The target is NapD, the periplasmic nitrate reductase chaperone of Zhouia amylolytica, or possibly one domain of it. The site lies mostly on its strands and mixes hydrophobic side chains with several glutamates.

Target sequence: MPIISYLAHPYKGKKDNLVQEILRVKGCEVIPAQNEELLIVVTETSSKQEEEILKAKLDAIPSMKLLTMVSGFETPID

Starting binder, a nanobody (VHH): QVQLVESGGGSAQPGGSLRLSCAVSGSNFEIFVMGWFRQAPGKQRELVARIRSIGDRINYADSVKGRFTISRDNGWNTVYLQSNSLKPEDSAVYYCNVYVVHLDDYSAGYYWGQGTQVTVSS

Predicted starting complex, target first:
Amino acid sequence: MPIISYLAHPYKGKKDNLVQEILRVKGCEVIPAQNEELLIVVTETSSKQEEEILKAKLDAIPSMKLLTMVSGFETPID
Amino acid sequence: QVQLVESGGGSAQPGGSLRLSCAVSGSNFEIFVMGWFRQAPGKQRELVARIRSIGDRINYADSVKGRFTISRDNGWNTVYLQSNSLKPEDSAVYYCNVYVVHLDDYSAGYYWGQGTQVTVSS
């Protein structure tokens, strides 16, 4: 199941509004960054297609200025 | 850096119980998913149980449903696997796995523990 992280950038003055909107979206976790106008968003879906649909839903939130994907990593098992 | 330390493995008789623990240490990260995987000799690593930071979203492998229970502390520092009604088929190395986001650079990804052996006598 894909887990993807994003940085969500709200329009000025809309950070709290964006948090509330993202919390209503199933499959999303959100943490506001301290002293910055951005949010950390983590999504979990069952397929690439579902992730694309979820990302489009997030992109459509009116208070969302920009949503950028974070590069992922995985440590070796050792 | 993020470090995982598994404990609670060992030997058990069929029908017995073991409680596995995975302690996560380090700074400047948030944990979003914690879980347990296992690997028996000659087999592929398989998901056993997974718990997400949102409440009661838990997944179990069919082979352990009703026998194993995953839980975590409120601070997301430790995940547990209560393993009851153990069978010889449960013998494997059990690995802790967590998905984190680092708060300093916002990089995100998976960390694996070193593993703890569980052996159920036949």
């Amino acid at each position: 199941m894909p887990i993807i992280s994003y940085l969500a950038h709200p329009y000025k003055g809309k950070k709290d509004n964006l948090v509330q909107e993202i919390l209503r979206v199933k499959g999303c976790e959100v943490i506001p960054a301290q002293n910055e106008e951005l949010l950390i968003v983590v999504t979990e879906t069952s397929s690439k297609q579902e992730e694309e649909i979820l990302k489009a839903k997030l992109d459509a939130i009116p208070s969302m200025k920009l949503l950028t994907m974070v590069s992922g990593f995985e440590t070796p098992i050792d | 850096q993020v470090q995982l330390v598994e404990s609670g493995g060992g030997s058990a008789q069929p029908g017995g119980s073991l409680r596995l623990s995975c302690a996560v240490s380090g700074s400047n990260f948030e944990i979003f998913v914690m879980g347990w995987f296992r690997q028996a000799p000659g087999k592929q690593r398989e998901l056993v149980a997974r718990i997400r930071s949102i409440g009661d979203r838990i997944n179990y492998a069919d082979s352990v449903k009703g026998r194993f229970t995953i839980s975590r502390d409120n601070g997301w520092n430790t995940v547990y696997l209560q393993s009851n009604s153990l069978k010889p088929e449960d013998s494997a190395v059990y690995y802790c796995n967590v998905y984190v986001v680092h708060l300093d650079d916002y990089s995100a990804g998976y960390y694996w523990g070193q593993g703890t052996q569980v052996t159920v006598s036949s």

Residues are numbered sequentially along each chain, not by an antibody scheme. All structures and changes in binding are computed predictions, with no measurement to confirm them.

At the start, the binder's CDR1 and CDR2 meet target I3, E29, I31, V42 and E44. CDR3 covers the area around target I40 and runs along the strand from F73 to T75, while framework residues reach I77. Each mutant is made from the incumbent, the best binder so far, and compared with it.

## Mutant 1: V101P and S107A

In CDR3, V101 rests against target I40 and S107 against target F73. With V101P and S107A, the binder ranks far worse, and the model finds no reliable pose. Proline may distort the loop, although the two edits cannot be separated.

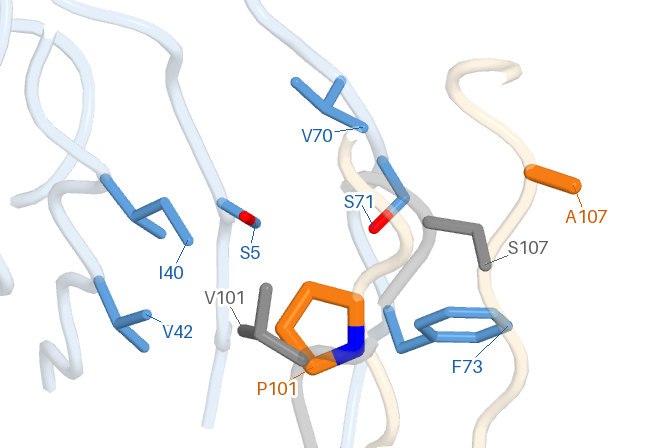
V101P and S107A near target I40 and F73, with old side chains in gray, new ones in orange and target residues in blue. These views use one predicted model apiece and draw its polar contacts as dashes; the text goes by what most predictions agree on, which may be fewer bonds.

## Mutant 2: S107Q and G109M

S107Q and G109M enlarge two CDR3 residues beside target F73, which the serine contacts and the glycine only grazes. The calculation strongly disfavors the pair and cannot place the binder with confidence. There may be too little room here for longer side chains.

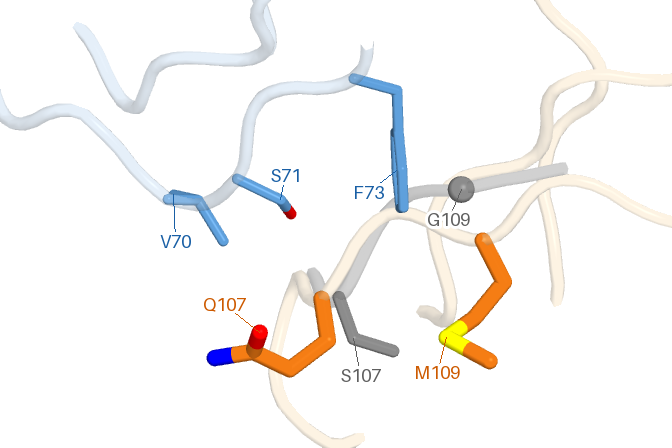
S107Q and G109M beside target V70, S71 and F73.

## Mutant 3: Y106R and A108I

Y106R replaces a CDR3 tyrosine that lies against target L7, A33, L38 and I40 and hydrogen-bonds to E36. A108I alters a residue whose backbone pairs with that of target F73. By the model, this mutant is far less likely to bind, and no dependable complex emerges. Arginine probably suits the hydrophobic patch poorly, and isoleucine could crowd the paired backbones.

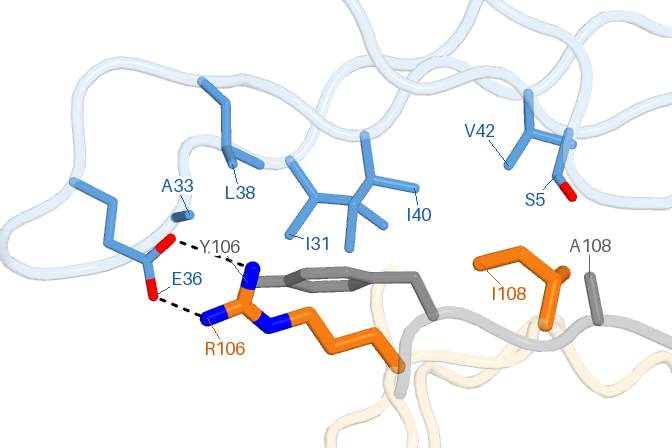
Y106R and A108I with target A33, E36, L38 and I40.

## Mutant 4: V101R and Y106R

V101R and Y106R change two CDR3 residues that both touch target I40. The result ranks far worse, with its pose unresolved. Burying two positive charges against a largely nonpolar surface is a plausible cost.

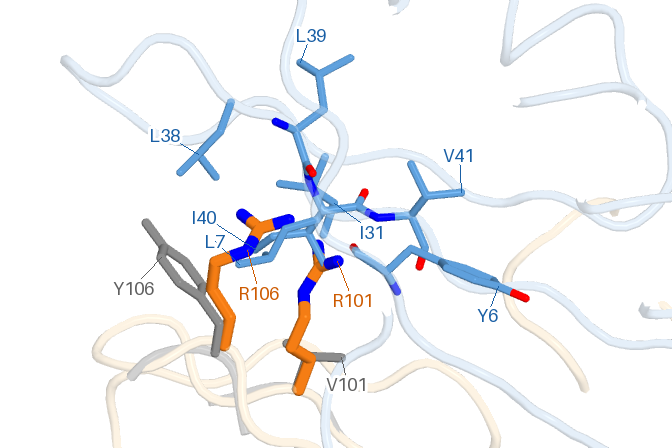
V101R and Y106R, overlaid on the incumbent's pose, near target L7, I31, L38 and I40.

## Mutant 5: R52Y and Y110N

R52Y replaces the CDR2 arginine that forms a salt bridge with target E44. Y110N replaces a CDR3 ring lying against target I3 and E74, at a position whose backbone bonds to F73 and T75. The mutant is disfavored by the calculation, and its placement is uncertain. Losing the charge, the ring or both could be responsible.

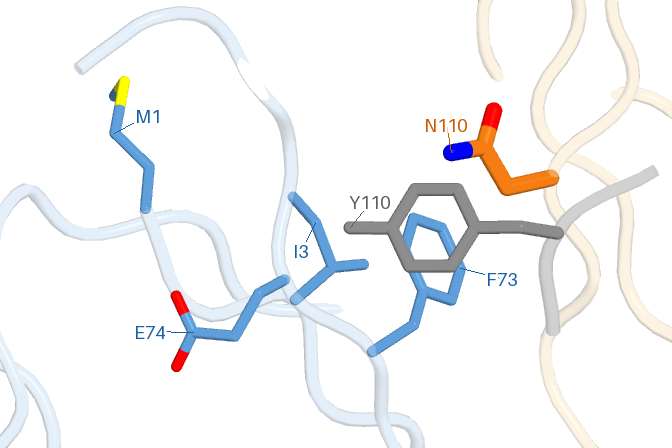
Y110N among target M1, I3, F73 and E74.

## Mutant 6: Y106M and S107E

Y106M exchanges the tyrosine on the target's hydrophobic patch for a flexible nonpolar chain, and S107E puts an acid where serine meets target F73. This combination ranks worse. M106 still touches target L7 and I40 but gives up A33, L38 and the hydrogen bond to E36. E107 stays on target F73, and binder A108 gains a backbone bond to target S71. Reduced coverage of the patch is a likely cause, though the new charge may contribute.

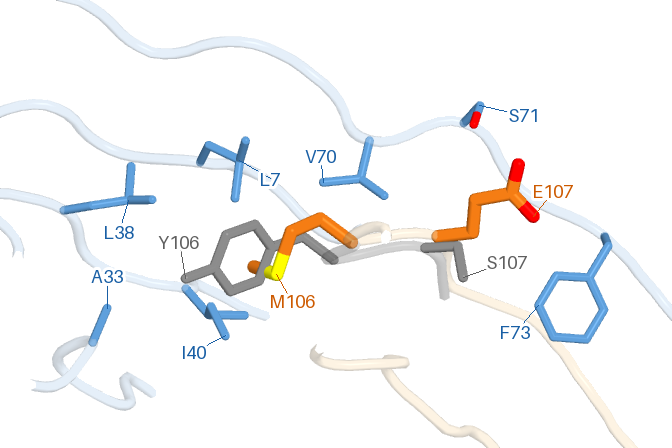
Y106M and S107E with target L7, A33, L38, I40 and F73.

## Mutant 7: V33A and Y110W

V33A in CDR1 and Y110W in CDR3 change two residues that contact target I3, the tyrosine also meeting E74. The calculation favors this mutant, which replaces the starting design as the incumbent. W110 keeps the tyrosine's partners and backbone bonds, while A33 hardly reaches target I3. Binder R50 loses its salt bridge to target E44, and binder S107 its contact with target F73. The contacts alone do not explain the gain; perhaps the larger ring uses space that valine vacates.

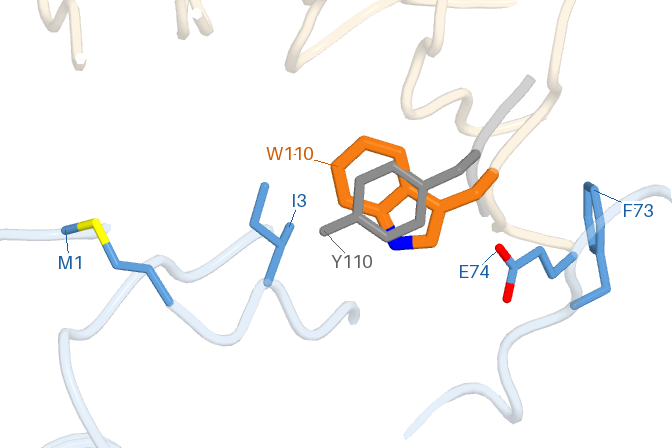
Y110W next to target M1, I3, F73 and E74.

## Mutant 8: Y99M and G109V

Y99M removes a CDR3 ring that sits on target I3 and hydrogen-bonds to S5, while G109V adds bulk where glycine brushes target F73. Binding becomes much less likely, by the model, and no pose is trustworthy. Methionine cannot reproduce the hydroxyl's bond, and valine may strain a backbone suited to glycine.

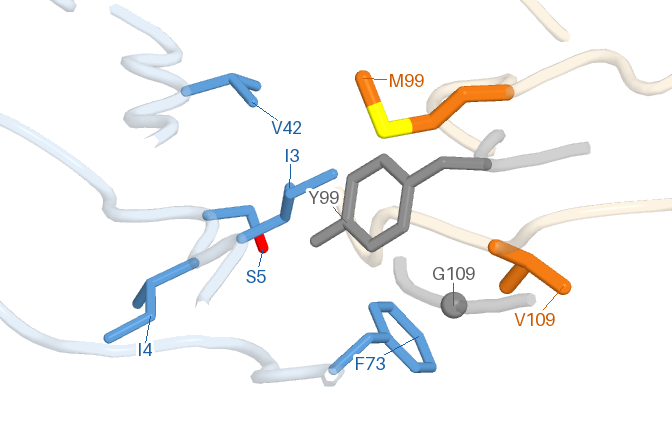
Y99M and G109V near target I3, S5, V42 and F73.

## Mutant 9: G109L

G109L alone changes the glycine at the edge of target F73. It ranks far worse and yields no convincing complex. Since the glycine makes so little contact, its value probably lies in its small size or backbone freedom. That could also account for mutants 2 and 8.

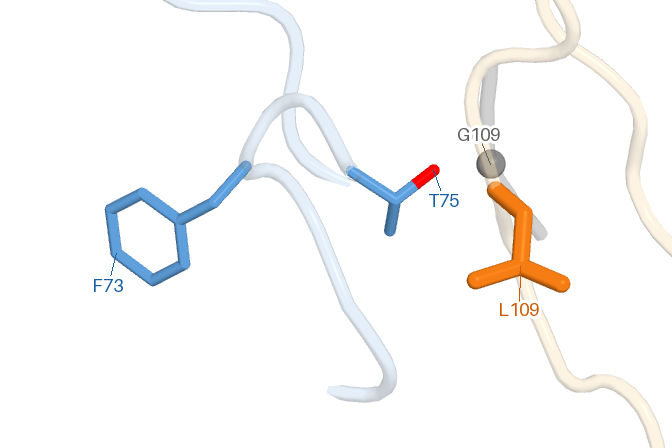
G109L beside target F73 and T75.

## Mutant 10: R57K

R57K swaps one positive residue for another at a CDR2 position with no persistent target contact. The ranking is essentially unchanged, and the edit is not kept. Lysine finds no steady partner either, consistent with a position outside the interface.

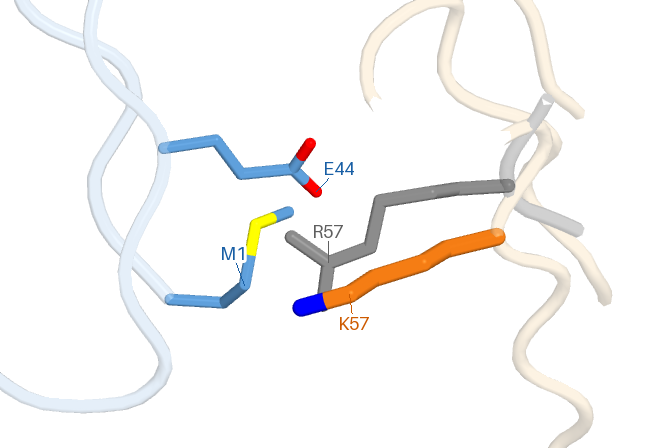
R57K shown with target M1 and E44.

## Mutant 11: E30R and R57T

E30R reverses the charge of a CDR1 residue that leans on target I31, and R57T changes the unengaged CDR2 arginine. By the model, the mutant is more likely to bind, so both edits carry forward. R30 retains the contact with target I31 and adds a salt bridge to E29. T57 remains unengaged, while binder I54 gains contact with target E44. Replacing an acid near target E29 with a base is the likeliest explanation, though neither edit is tested alone.

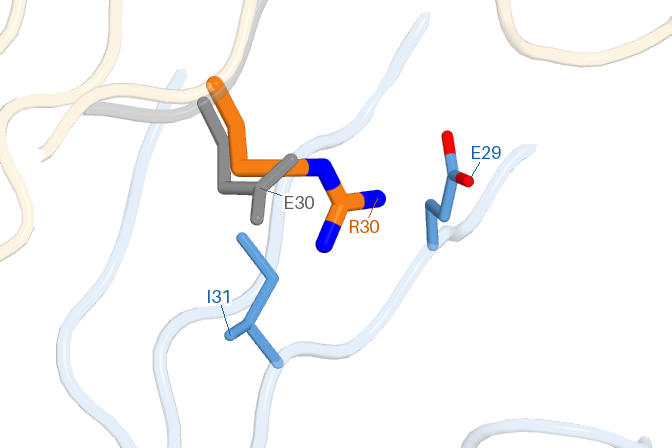
E30R with target E29 and I31.

## Mutant 12: F32L and Y99W

F32L shrinks a CDR1 residue that rests on target E29, I31 and V42, and Y99W enlarges the tyrosine at target I3 and S5. Together they are heavily disfavored by the calculation, leaving no reliable pose. Leucine may underfill its space, while tryptophan may be too large and lacks the hydroxyl.

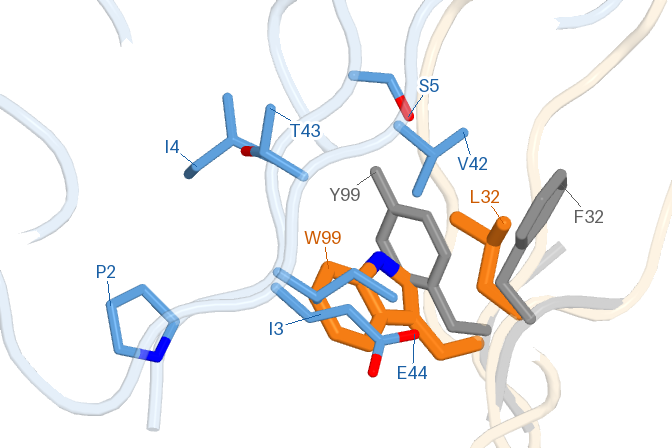
F32L and Y99W, overlaid on the incumbent's pose, near target I3, S5 and V42.

## Mutant 13: S53K

S53K lengthens a CDR2 serine that hydrogen-bonds to target E29 and has a backbone bond with E44. The mutant ranks better and becomes the incumbent. K53 forms a salt bridge with target E29 and preserves the backbone bond. Its neighbor R52 gains contact with target I3 and hydrogen bonds to the backbone of M1 and T45. Charge pairing probably helps seat the whole loop on this acidic surface.

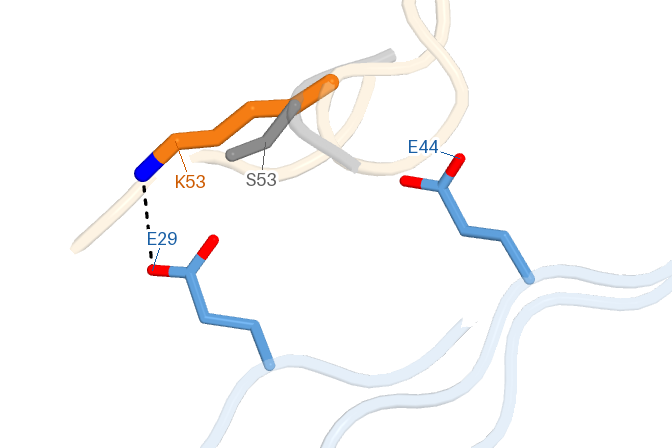
S53K with target E29 and E44.

## Mutant 14: R52N and K53S

R52N shortens an arginine that now pairs with target E44, touches M1 and I3, and bonds to the backbone of M1, P2 and T45. K53S reverts the lysine paired with target E29. The model makes this mutant less likely to bind. Both salt bridges give way to hydrogen bonds, and N52 reaches only target E44. Binder G55 and S107 also lose their contacts with target E44 and F73, respectively. Lost charge and reach are the probable causes, but the reversion alone might explain the decline.

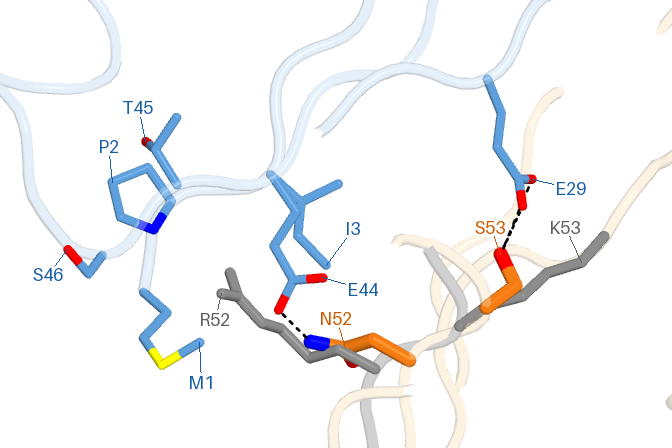
R52N and K53S among target M1, P2, I3, E29, E44 and T45.

## Mutant 15: I54N and W110K

I54N makes polar a CDR2 residue nestled against target G27 to E29 and V42 to E44. W110K replaces the ring on target I3 with a charged chain. The pair ranks far worse, and the binder has no well-defined position. Either edit could remove important hydrophobic packing.

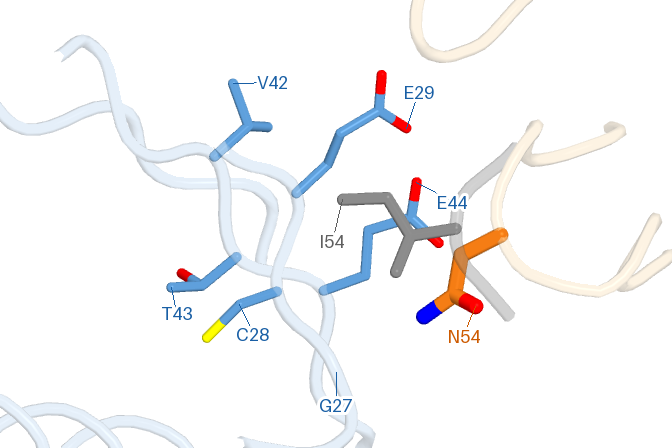
I54N, overlaid on the incumbent's pose, with target G27 to E29 and V42 to E44.

## Mutant 16: G55T and H102D

G55T adds a side chain to a CDR2 glycine that has a backbone bond with target E44, and H102D replaces a CDR3 histidine touching target F73. The calculation shows no clear preference, so the incumbent stays. T55 adds a hydrogen bond to target E44, while D102 has no lasting contact. Binder S107 and A108 lose their links to target F73, and binder R52 its bond to target M1. Gains and losses may cancel, or each may matter little.

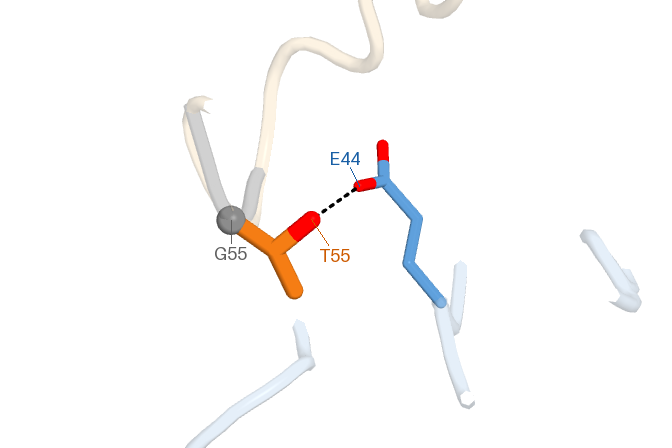
G55T beside target E44.

## Mutant 17: F32L

F32L, now on its own, removes the ring that lies across target E29, I31 and V42. The mutant is far less likely to bind, by the model, and gives no credible pose. Hydrophobicity alone seems insufficient without the ring's size and flat shape. This edit could account for mutant 12, leaving the effect of Y99W unknown.

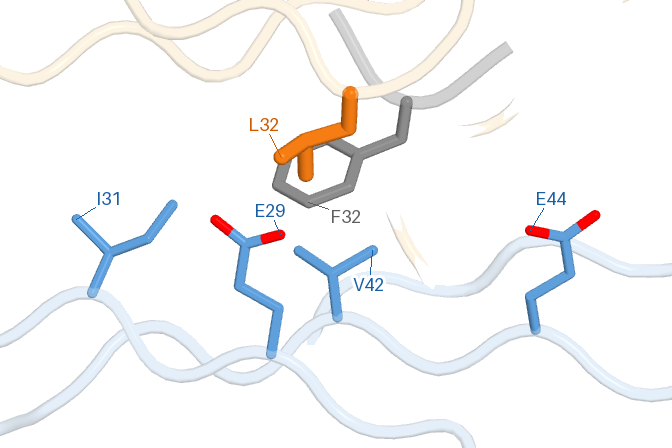
F32L with target E29, I31, V42 and E44.

## The resulting design

The best design is mutant 13, which carries E30R, V33A, S53K, R57T and Y110W. It ranks far better than the start, and its interface is predicted with confidence.

Final sequence: QVQLVESGGGSAQPGGSLRLSCAVSGSNFRIFAMGWFRQAPGKQRELVARIRKIGDTINYADSVKGRFTISRDNGWNTVYLQSNSLKPEDSAVYYCNVYVVHLDDYSAGWYWGQGTQVTVSS

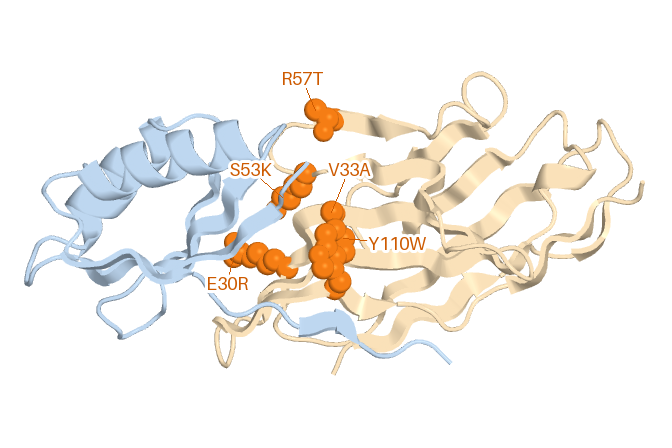
The final complex, with the target in pale blue, the binder in pale orange and side chains that differ from the start as orange spheres.

## What this target wants

The predictions favor long, positive side chains facing target E29 and E44, supplied by binder K53 and R52. Binder R30 fits this pattern less certainly, since it keeps only its contact with target I31 in the final model.

The nonpolar surface is best served by aromatic and hydrophobic residues: F32 on target I31 and V42, Y106 on the patch around target L7 and I40, and Y99 and W110 on target I3, with a small A33 alongside. Binder I54 and V101 add packing. Of these, only F32 is tested alone. The backbone of binder A108 and W110 pairs with the target strand at F73 and T75, and the calculations favor keeping glycine between them. Binder position 57 appears tolerant.

The clearest things to avoid, by the model, are bulk at binder position 109 and leucine in place of F32. Paired edits also argue against proline or arginine at 101, arginine or methionine at 106, replacing I54 or the ring at 110 with a polar chain, and removing the positive charges at 52 and 53.